Substitutions in a minibinder against a GIY-YIG domain

The binder covered an exposed strand edge and the neighbouring helices, including the C-terminal one, of a GIY-YIG domain-containing protein from Bacteria division WOR-3.

Target sequence: MNSTYLLNIHLENARTIKIGKLGKHRFSKGHYIYVGSAKRNFHHRINRHLRQEKKIHWHIDYLLRYARITEIWSSSLSEDKIADILSTIMEVPVLHFGASDKKSKSHLFYGKMQQGMAIMALRRMH

Starting binder, 63 residues: MPKVVDLKEEDIKGFSPQEKKLARAVAKMIKKGELELITYKTNKKFNPEVAGIPKRWSKFFQQ

A model of the two together, with the target as the first chain:
Amino acid sequence: MNSTYLLNIHLENARTIKIGKLGKHRFSKGHYIYVGSAKRNFHHRINRHLRQEKKIHWHIDYLLRYARITEIWSSSLSEDKIADILSTIMEVPVLHFGASDKKSKSHLFYGKMQQGMAIMALRRMH
Amino acid sequence: MPKVVDLKEEDIKGFSPQEKKLARAVAKMIKKGELELITYKTNKKFNPEVAGIPKRWSKFFQQ
């Protein structure tokens, strides 16, 4: 059905992380949104992101060694459309992060903790 | 089916301008059916406190 997903991610403490070939970047504590997609095996992709034990395959895997997924969303909008919307609202800490088709500058977005709370307050399923 | 409550400006009072902009964008997408929260069961317990949902805000989603 939907192939686009958003990961709300929380980093409890600021940390410098090497993101593969993108080099070392300082990540502020707080909340991040990562946008990705998977046309096939969508649920398997999400379950892999949720695992603590994992082999590094994507840029997001480097961040998830130190940060936790707090919420998962699906969207009928394309990955690039969501990235475009978020880029007008949130900061981009690492250029080219997860940008597989290169139509957007980055698929990882940062907001202060209050911004993360606003997203969490608007949606709840349980 | 989860209920979606209209976002009122009083509910985001005290948010920064950027937080308000994000809240409005997310609410619009949810209302249009373009964004859905999904839940996954894992081998580890899901902790709502780690999800950062304040108790006072549960009214946004109608329980």
């Amino acid at each position: 059905m939907n192939s686009t997903y958003l990961l709300n991610i929380h980093l409890e403490n600021a940390r410098t992380i090497k993101i593969g070939k993108l080099g070392k970047h300082r990540f502020s504590k707080g909340h991040y949104i990562y946008v990705g997609s998977a046309k096939r095996n969508f649920h398997h992709r999400i379950n892999r992101h949720l695992r603590q034990e994992k082999k590094i395959h994507w840029h997001i895997d480097y961040l998830l060694r130190y940060a936790r997924i707090t919420e998962i969303w699906s969207s009928s909008l394309s990955e690039d459309k969501i990235a475009d919307i978020l880029s007008t609202i949130m900061e981009v800490p690492v250029l080219h992060f997860g940008a597989s088709d290169k139509k957007s500058k980055s698929h990882l977005f940062y907001g202060k903790m209050q911004q993360g709370m606003a997203i969490m307050a608007l949606r709840r399923m349980h | 089916m989860p209920k979606v409550v209209d976002l009122k400006e009083e509910d985001i009072k005290g948010f920064s301008p950027q937080e308000k902009k994000l809240a409005r964008a997310v609410a619009k997408m949810i209302k249009k059916g373009e964004l859905e929260l999904i839940t996954y069961k894992t081998n580890k317990k899901f902790n709502p406190e780690v999800a950062g949902i304040p108790k006072r805000w549960s009214k946004f989603f109608q329980q």

All structures and outcomes here were a model's predictions of binding, computed rather than measured. Each variant was built on the baseline, the best design up to that point, and compared with it. Substitutions always refer to the binder.

1. Q18→Y + I38→Y + K44→L ranked better and became the baseline. On the binder's strand, Y38 kept the isoleucine's contacts and, in a shifted pose, took over target H43 and I46 from binder Y40. Tyrosine plausibly suited this site, offering a ring for packing and a hydroxyl for hydrogen bonding. Y18 met target I89 and G111, and L44 found target L50 and I69, so the credit could not be divided.

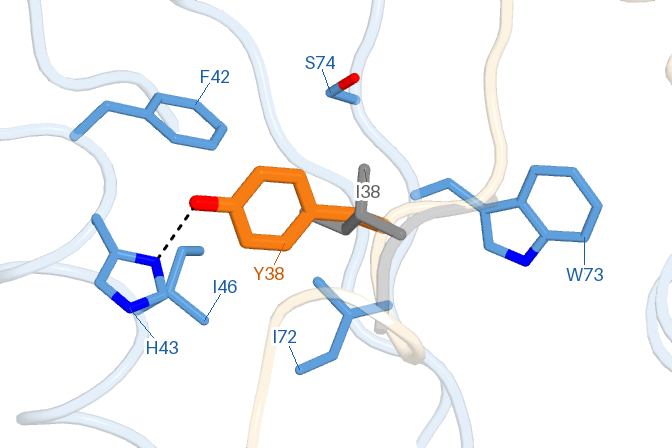
I38→Y beside target F42, H43, I46 and W73, with the old side chain gray, the new one orange and target residues blue. Throughout, dashed lines are the polar contacts of just the one model drawn; the discussion ignores those that don't recur across predictions.

2. K3→R + F15→L + E34→D ranked worse and was dropped. In the N-terminal loop, L15 lost the phenylalanine's packing against target Q115 and I119, and R3 gave up target H126 and a backbone hydrogen bond to R124. D34 still touched target L77 but lost its backbone bond to S76.

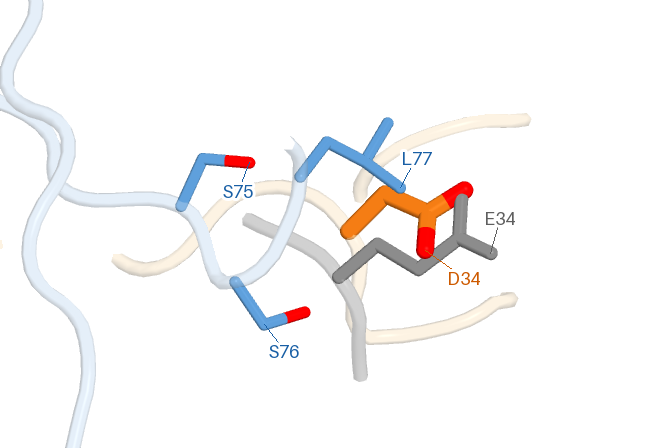
E34→D with target S75, S76 and L77.

3. Y18→Q + S58→R + F61→Y was expected to be a stronger binder and was carried forward. Near the binder's C-terminus, Y61 added hydrogen bonds to the backbone of target A121 and L122, which a phenylalanine side chain cannot make. The restored Q18 bonded to the backbone of target I89, suggesting that the first helix needed no ring there. Position 58 had no lasting contact before or after.

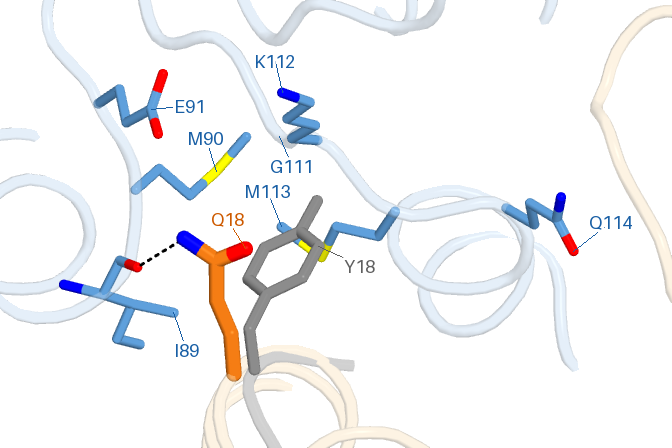
Y18→Q with target I89, G111 and M113.

4. V26→A + A27→S + L44→K + F46→Y ranked better, giving a new baseline. In the first helix, A26 still touched target M120, S27 made no steady contact, and nearby L22 gained target I33 and M117. In the loop after the strand, Y46 moved from target E71 and A121 to R68 and T70. K44 left the leucine's largely nonpolar patch for target Q52 and R68, despite the like charge. No substitution was isolated as the cause.

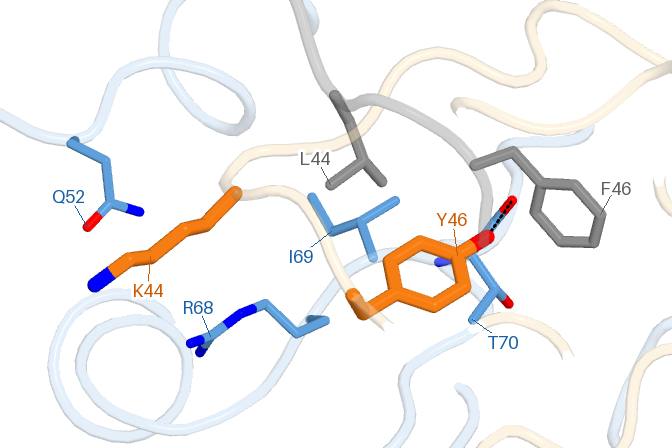
L44→K + F46→Y with target Q52, R68 and T70, the old binder laid onto the new pose.

5. L7→G + E19→Q + N43→Y was expected to be a weaker binder and was set aside. The small amide of loop residue N43 had suited a site offering backbone hydrogen bonds at target L64, A67 and I69. Y43 instead lay against target H43 and N47 in an altered pose. G7 lost target L122, and Q19 lost target Q115 and I119.

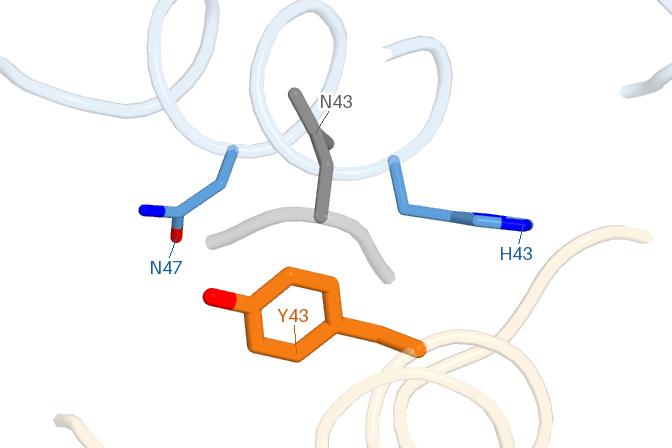
N43→Y with target H43 and N47, the old binder laid onto the new pose.

6. V4→D + V5→Y + Y38→W + G52→Q ranked far worse, leaving the baseline in place. W38 kept the strand's packing but, lacking the hydroxyl, lost the hydrogen bond to target H43. Q52 lost the backbone bond to target G116, possibly because that loop needed glycine's flexibility. D4 made no steady contact, Y5 added target R124, and the pose moved.

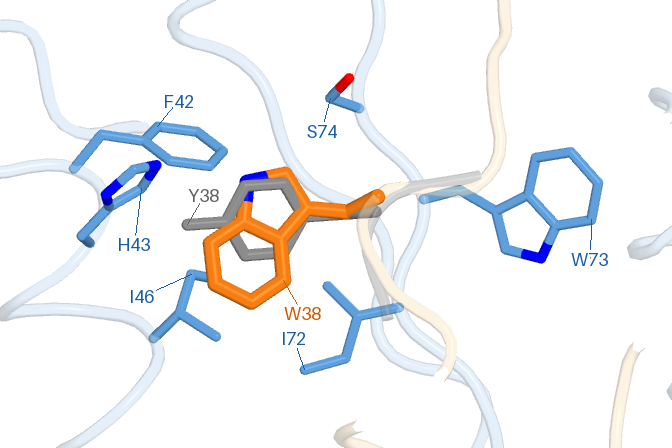
Y38→W with target F42, H43, I46 and W73.

7. K8→R + L35→Q + Y61→H also ranked far worse and was discarded. The model could not place it reliably, so only the old contacts were informative. Strand residue L35 had rested on target L6 and W73, a nonpolar patch probably ill suited to glutamine. In this baseline, Y61 lay against target T70 and hydrogen-bonded to E71, while K8 had no steady partner.

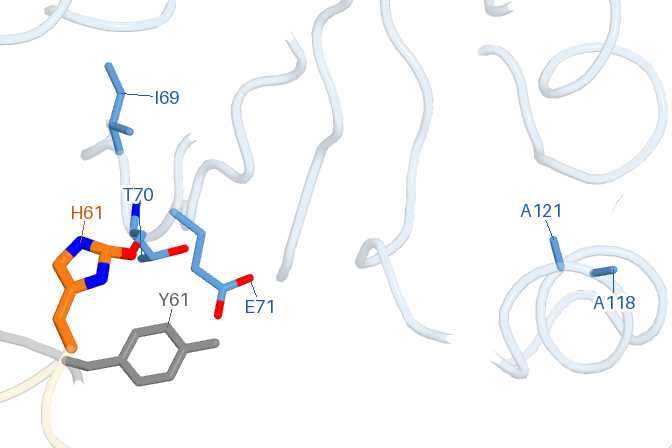
Y61→H with target T70, E71 and A121.

8. E34→W + E36→V + K44→E was expected to be a much weaker binder and was not kept. W34 and V36 preserved the backbone bonds to target S74, S75 and S76, so those contacts did not explain the drop. E44 might have paired with target R68, but the pose changed and it lost the lysine's contacts altogether.

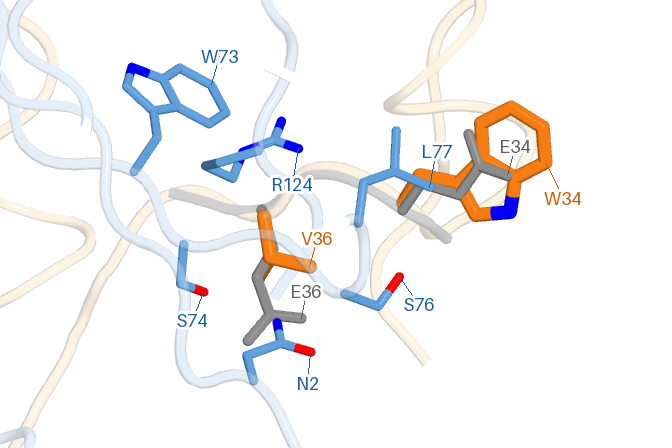
E34→W + E36→V with target W73, S74, S76 and L77.

9. K21→I + A23→V + Y40→R ranked far below the baseline and was dropped. In the first helix, I21 still touched target I89 but could not replace the lysine's hydrogen bond to the backbone of target T88. V23 reached target Q115 and G116, and R40 formed a salt bridge with target E71. These gains came with a displaced pose in which Q18 lost several contacts.

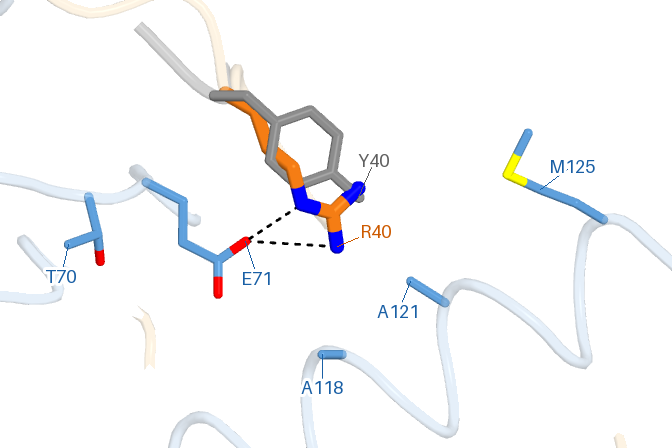
Y40→R with target T70, E71 and A121.

10. K3→E + E36→L + K44→E + V50→L ranked far worse and was rejected. As the binder shifted, E3 lost target H126, L50 lost the valine's contact with target E12, and E44 again found no partner. L36 retained the backbone bond to target S74, so its share of the loss was unclear.

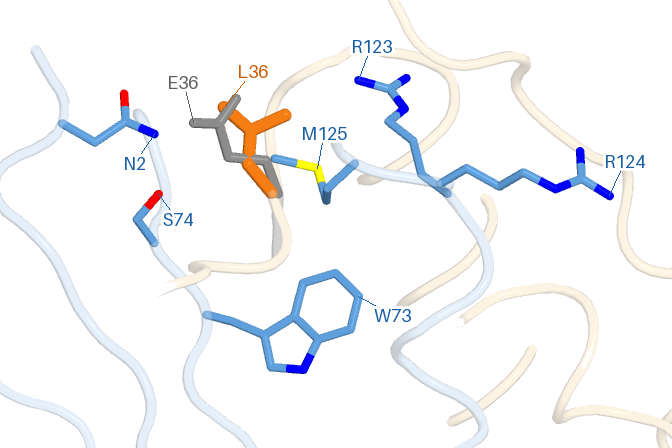
E36→L with target N2, W73 and S74.

11. For K3→L + L35→F + R56→L, a much weaker binder was expected, and the baseline stood. No dependable pose emerged. F35 was still nonpolar, hinting that shape also mattered beside target L6 and W73. However, K3, which had touched target H126, changed too, as did the more peripheral R56.

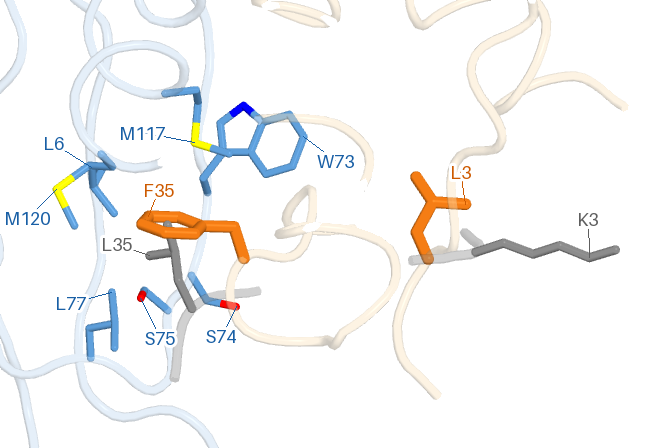
L35→F + K3→L with target L6, W73 and L77.

12. L7→V + D11→G + F15→Y + V50→E ranked far worse and was not adopted. The N-terminal loop rearranged: V7 and G11 left target L122, and Y15 traded target Q115, I119 and L122 for M120 and a hydrogen bond to R123. E50 lost target E12, perhaps through charge repulsion, although neutral leucine had lost it too.

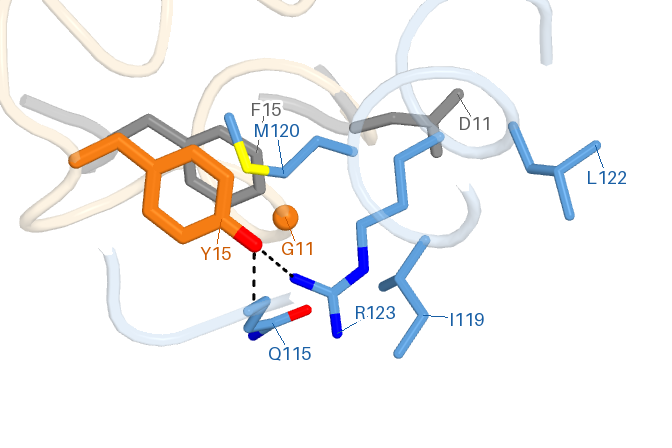
F15→Y + D11→G with target I119, M120, L122 and R123.

13. N43→E + A51→G + G52→H + Y61→D was expected to be a far weaker binder and was discarded. E43, lacking the amide's hydrogen-bond donor, lost all of the asparagine's contacts. G51 lost target H10, and H52 lost target G116. In the altered pose, D61 formed a salt bridge with target R51 and no longer touched T70 or E71.

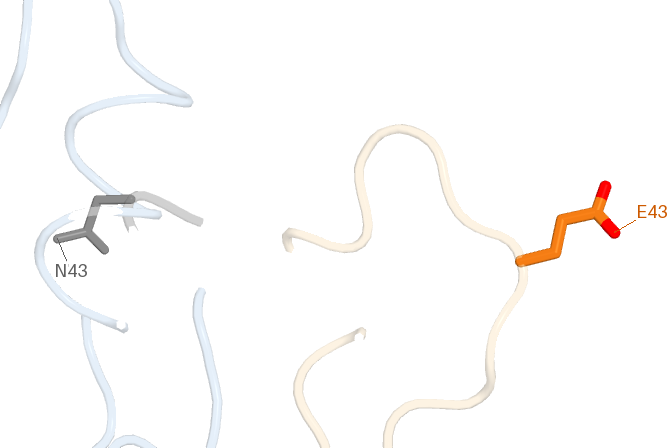
N43→E, with the old binder laid onto the new pose and no target residue close enough to draw.

14. D11→N + L22→V + E36→D ranked far worse, so the baseline remained. From the first helix, L22 had reached into a nonpolar cluster of target I33, I89, M113, M117, I119 and M120. The shorter V22, with the binder repositioned, touched only target I89, M90 and I119. D36 added a hydrogen bond to target N2, and N11 had no steady contact.

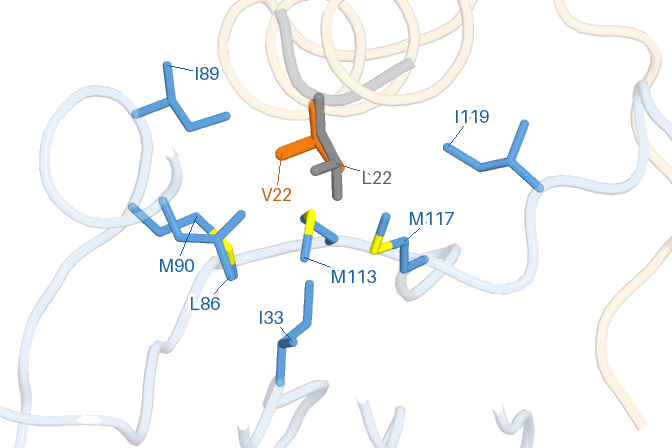
L22→V with target I33, I89, M90 and I119.

15. L35→N + Y40→R + Y61→W ranked far worse and was set aside. Its placement was too uncertain to read contacts from. N35 put a polar group where leucine had met target L6 and W73, and both tyrosines touching target E71 were replaced, so any of these changes could have contributed.

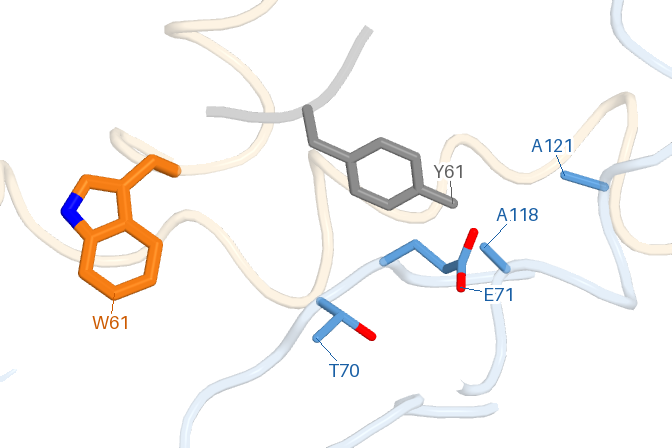
Y61→W with target T70 and E71, the variant laid onto the baseline pose.

16. V4→Y + E36→P + L37→M was expected to be a much weaker binder and was dropped. It had no reliable pose. Proline lacks a backbone NH and probably disrupted the strand's pairing with target S74. L37 had rested on target E71 and W73, whereas V4 had only grazed target R123.

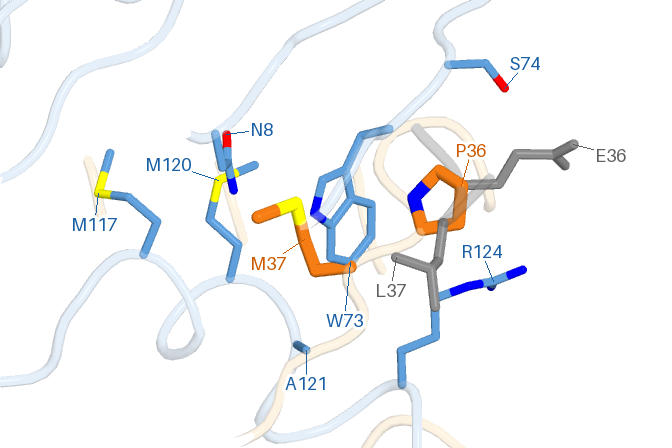
L37→M + E36→P with target W73 and S74, the variant laid onto the baseline pose.

17. L22→I + L37→P + Y61→A ranked far worse and was not kept. I22 touched only target M90 and M113, suggesting that, like valine, it branched too near the backbone to fit the leucine's site. P37 kept target W73 but lost E71, and A61 moved from target T70 and E71 to L122 as the pose shifted.

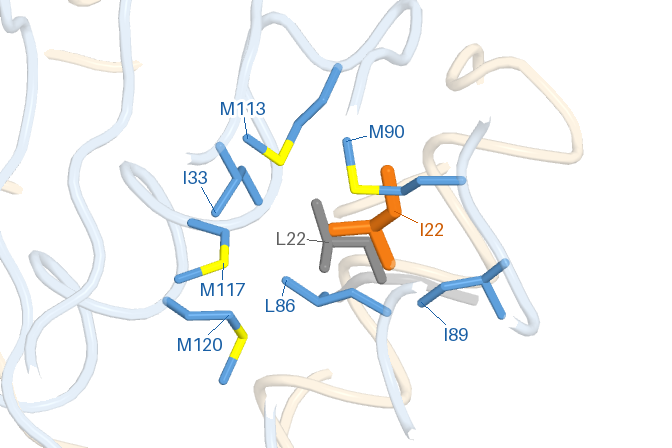
L22→I with target I33, M90, M113 and M120.

18. With P2→I + D6→Q + T42→E, the variant ranked far worse and was discarded. Loop residue T42 had hydrogen-bonded to the backbone of target I69, whereas E42 made no steady contact, and T39 lost its backbone bond to target I72. I2 added target R123 in the shifted pose, while position 6 stayed out of contact.

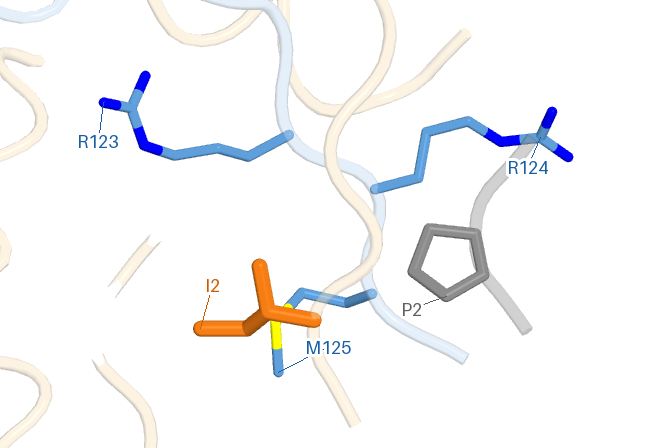
P2→I with target R123, R124 and M125, the old binder laid onto the new pose.

The best design was variant 4, which ranked far better than the start and had a confidently predicted interface. Its net substitutions were V26→A + A27→S + I38→Y + F46→Y + S58→R + F61→Y.

Final sequence: MPKVVDLKEEDIKGFSPQEKKLARAASKMIKKGELELYTYKTNKKYNPEVAGIPKRWRKFYQQ

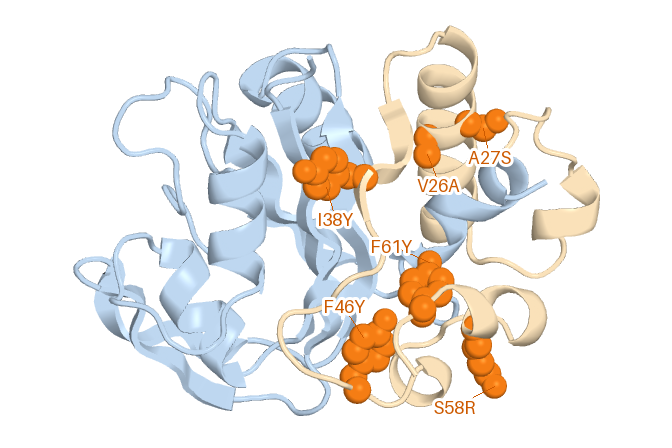
The final complex, with the target pale blue, the binder pale orange and side chains that differ from the start as orange spheres.

Since substitutions always came in groups, preferences at single positions remained inferences. The predictions favored a binder strand paired with target I72 and S74, carrying leucine at 35 against target L6 and W73, and tyrosine at 38 to pack on target F42 and I46 and bond to H43. They favored leucine at 22 in the target's methionine-rich cluster, with Q18, E19 and K21 bonding to nearby target backbone. In the loops, they favored L7 and F15 against the target's C-terminal helix, small polar T42 and N43 at target I69, glycine at 52, and tyrosine at 61 beside target E71. They disfavored variants with proline in the strand, polar or aromatic residues at 35, valine or isoleucine at 22, or glutamate at 42 to 44, and new salt bridges did not rescue variants whose established contacts were lost.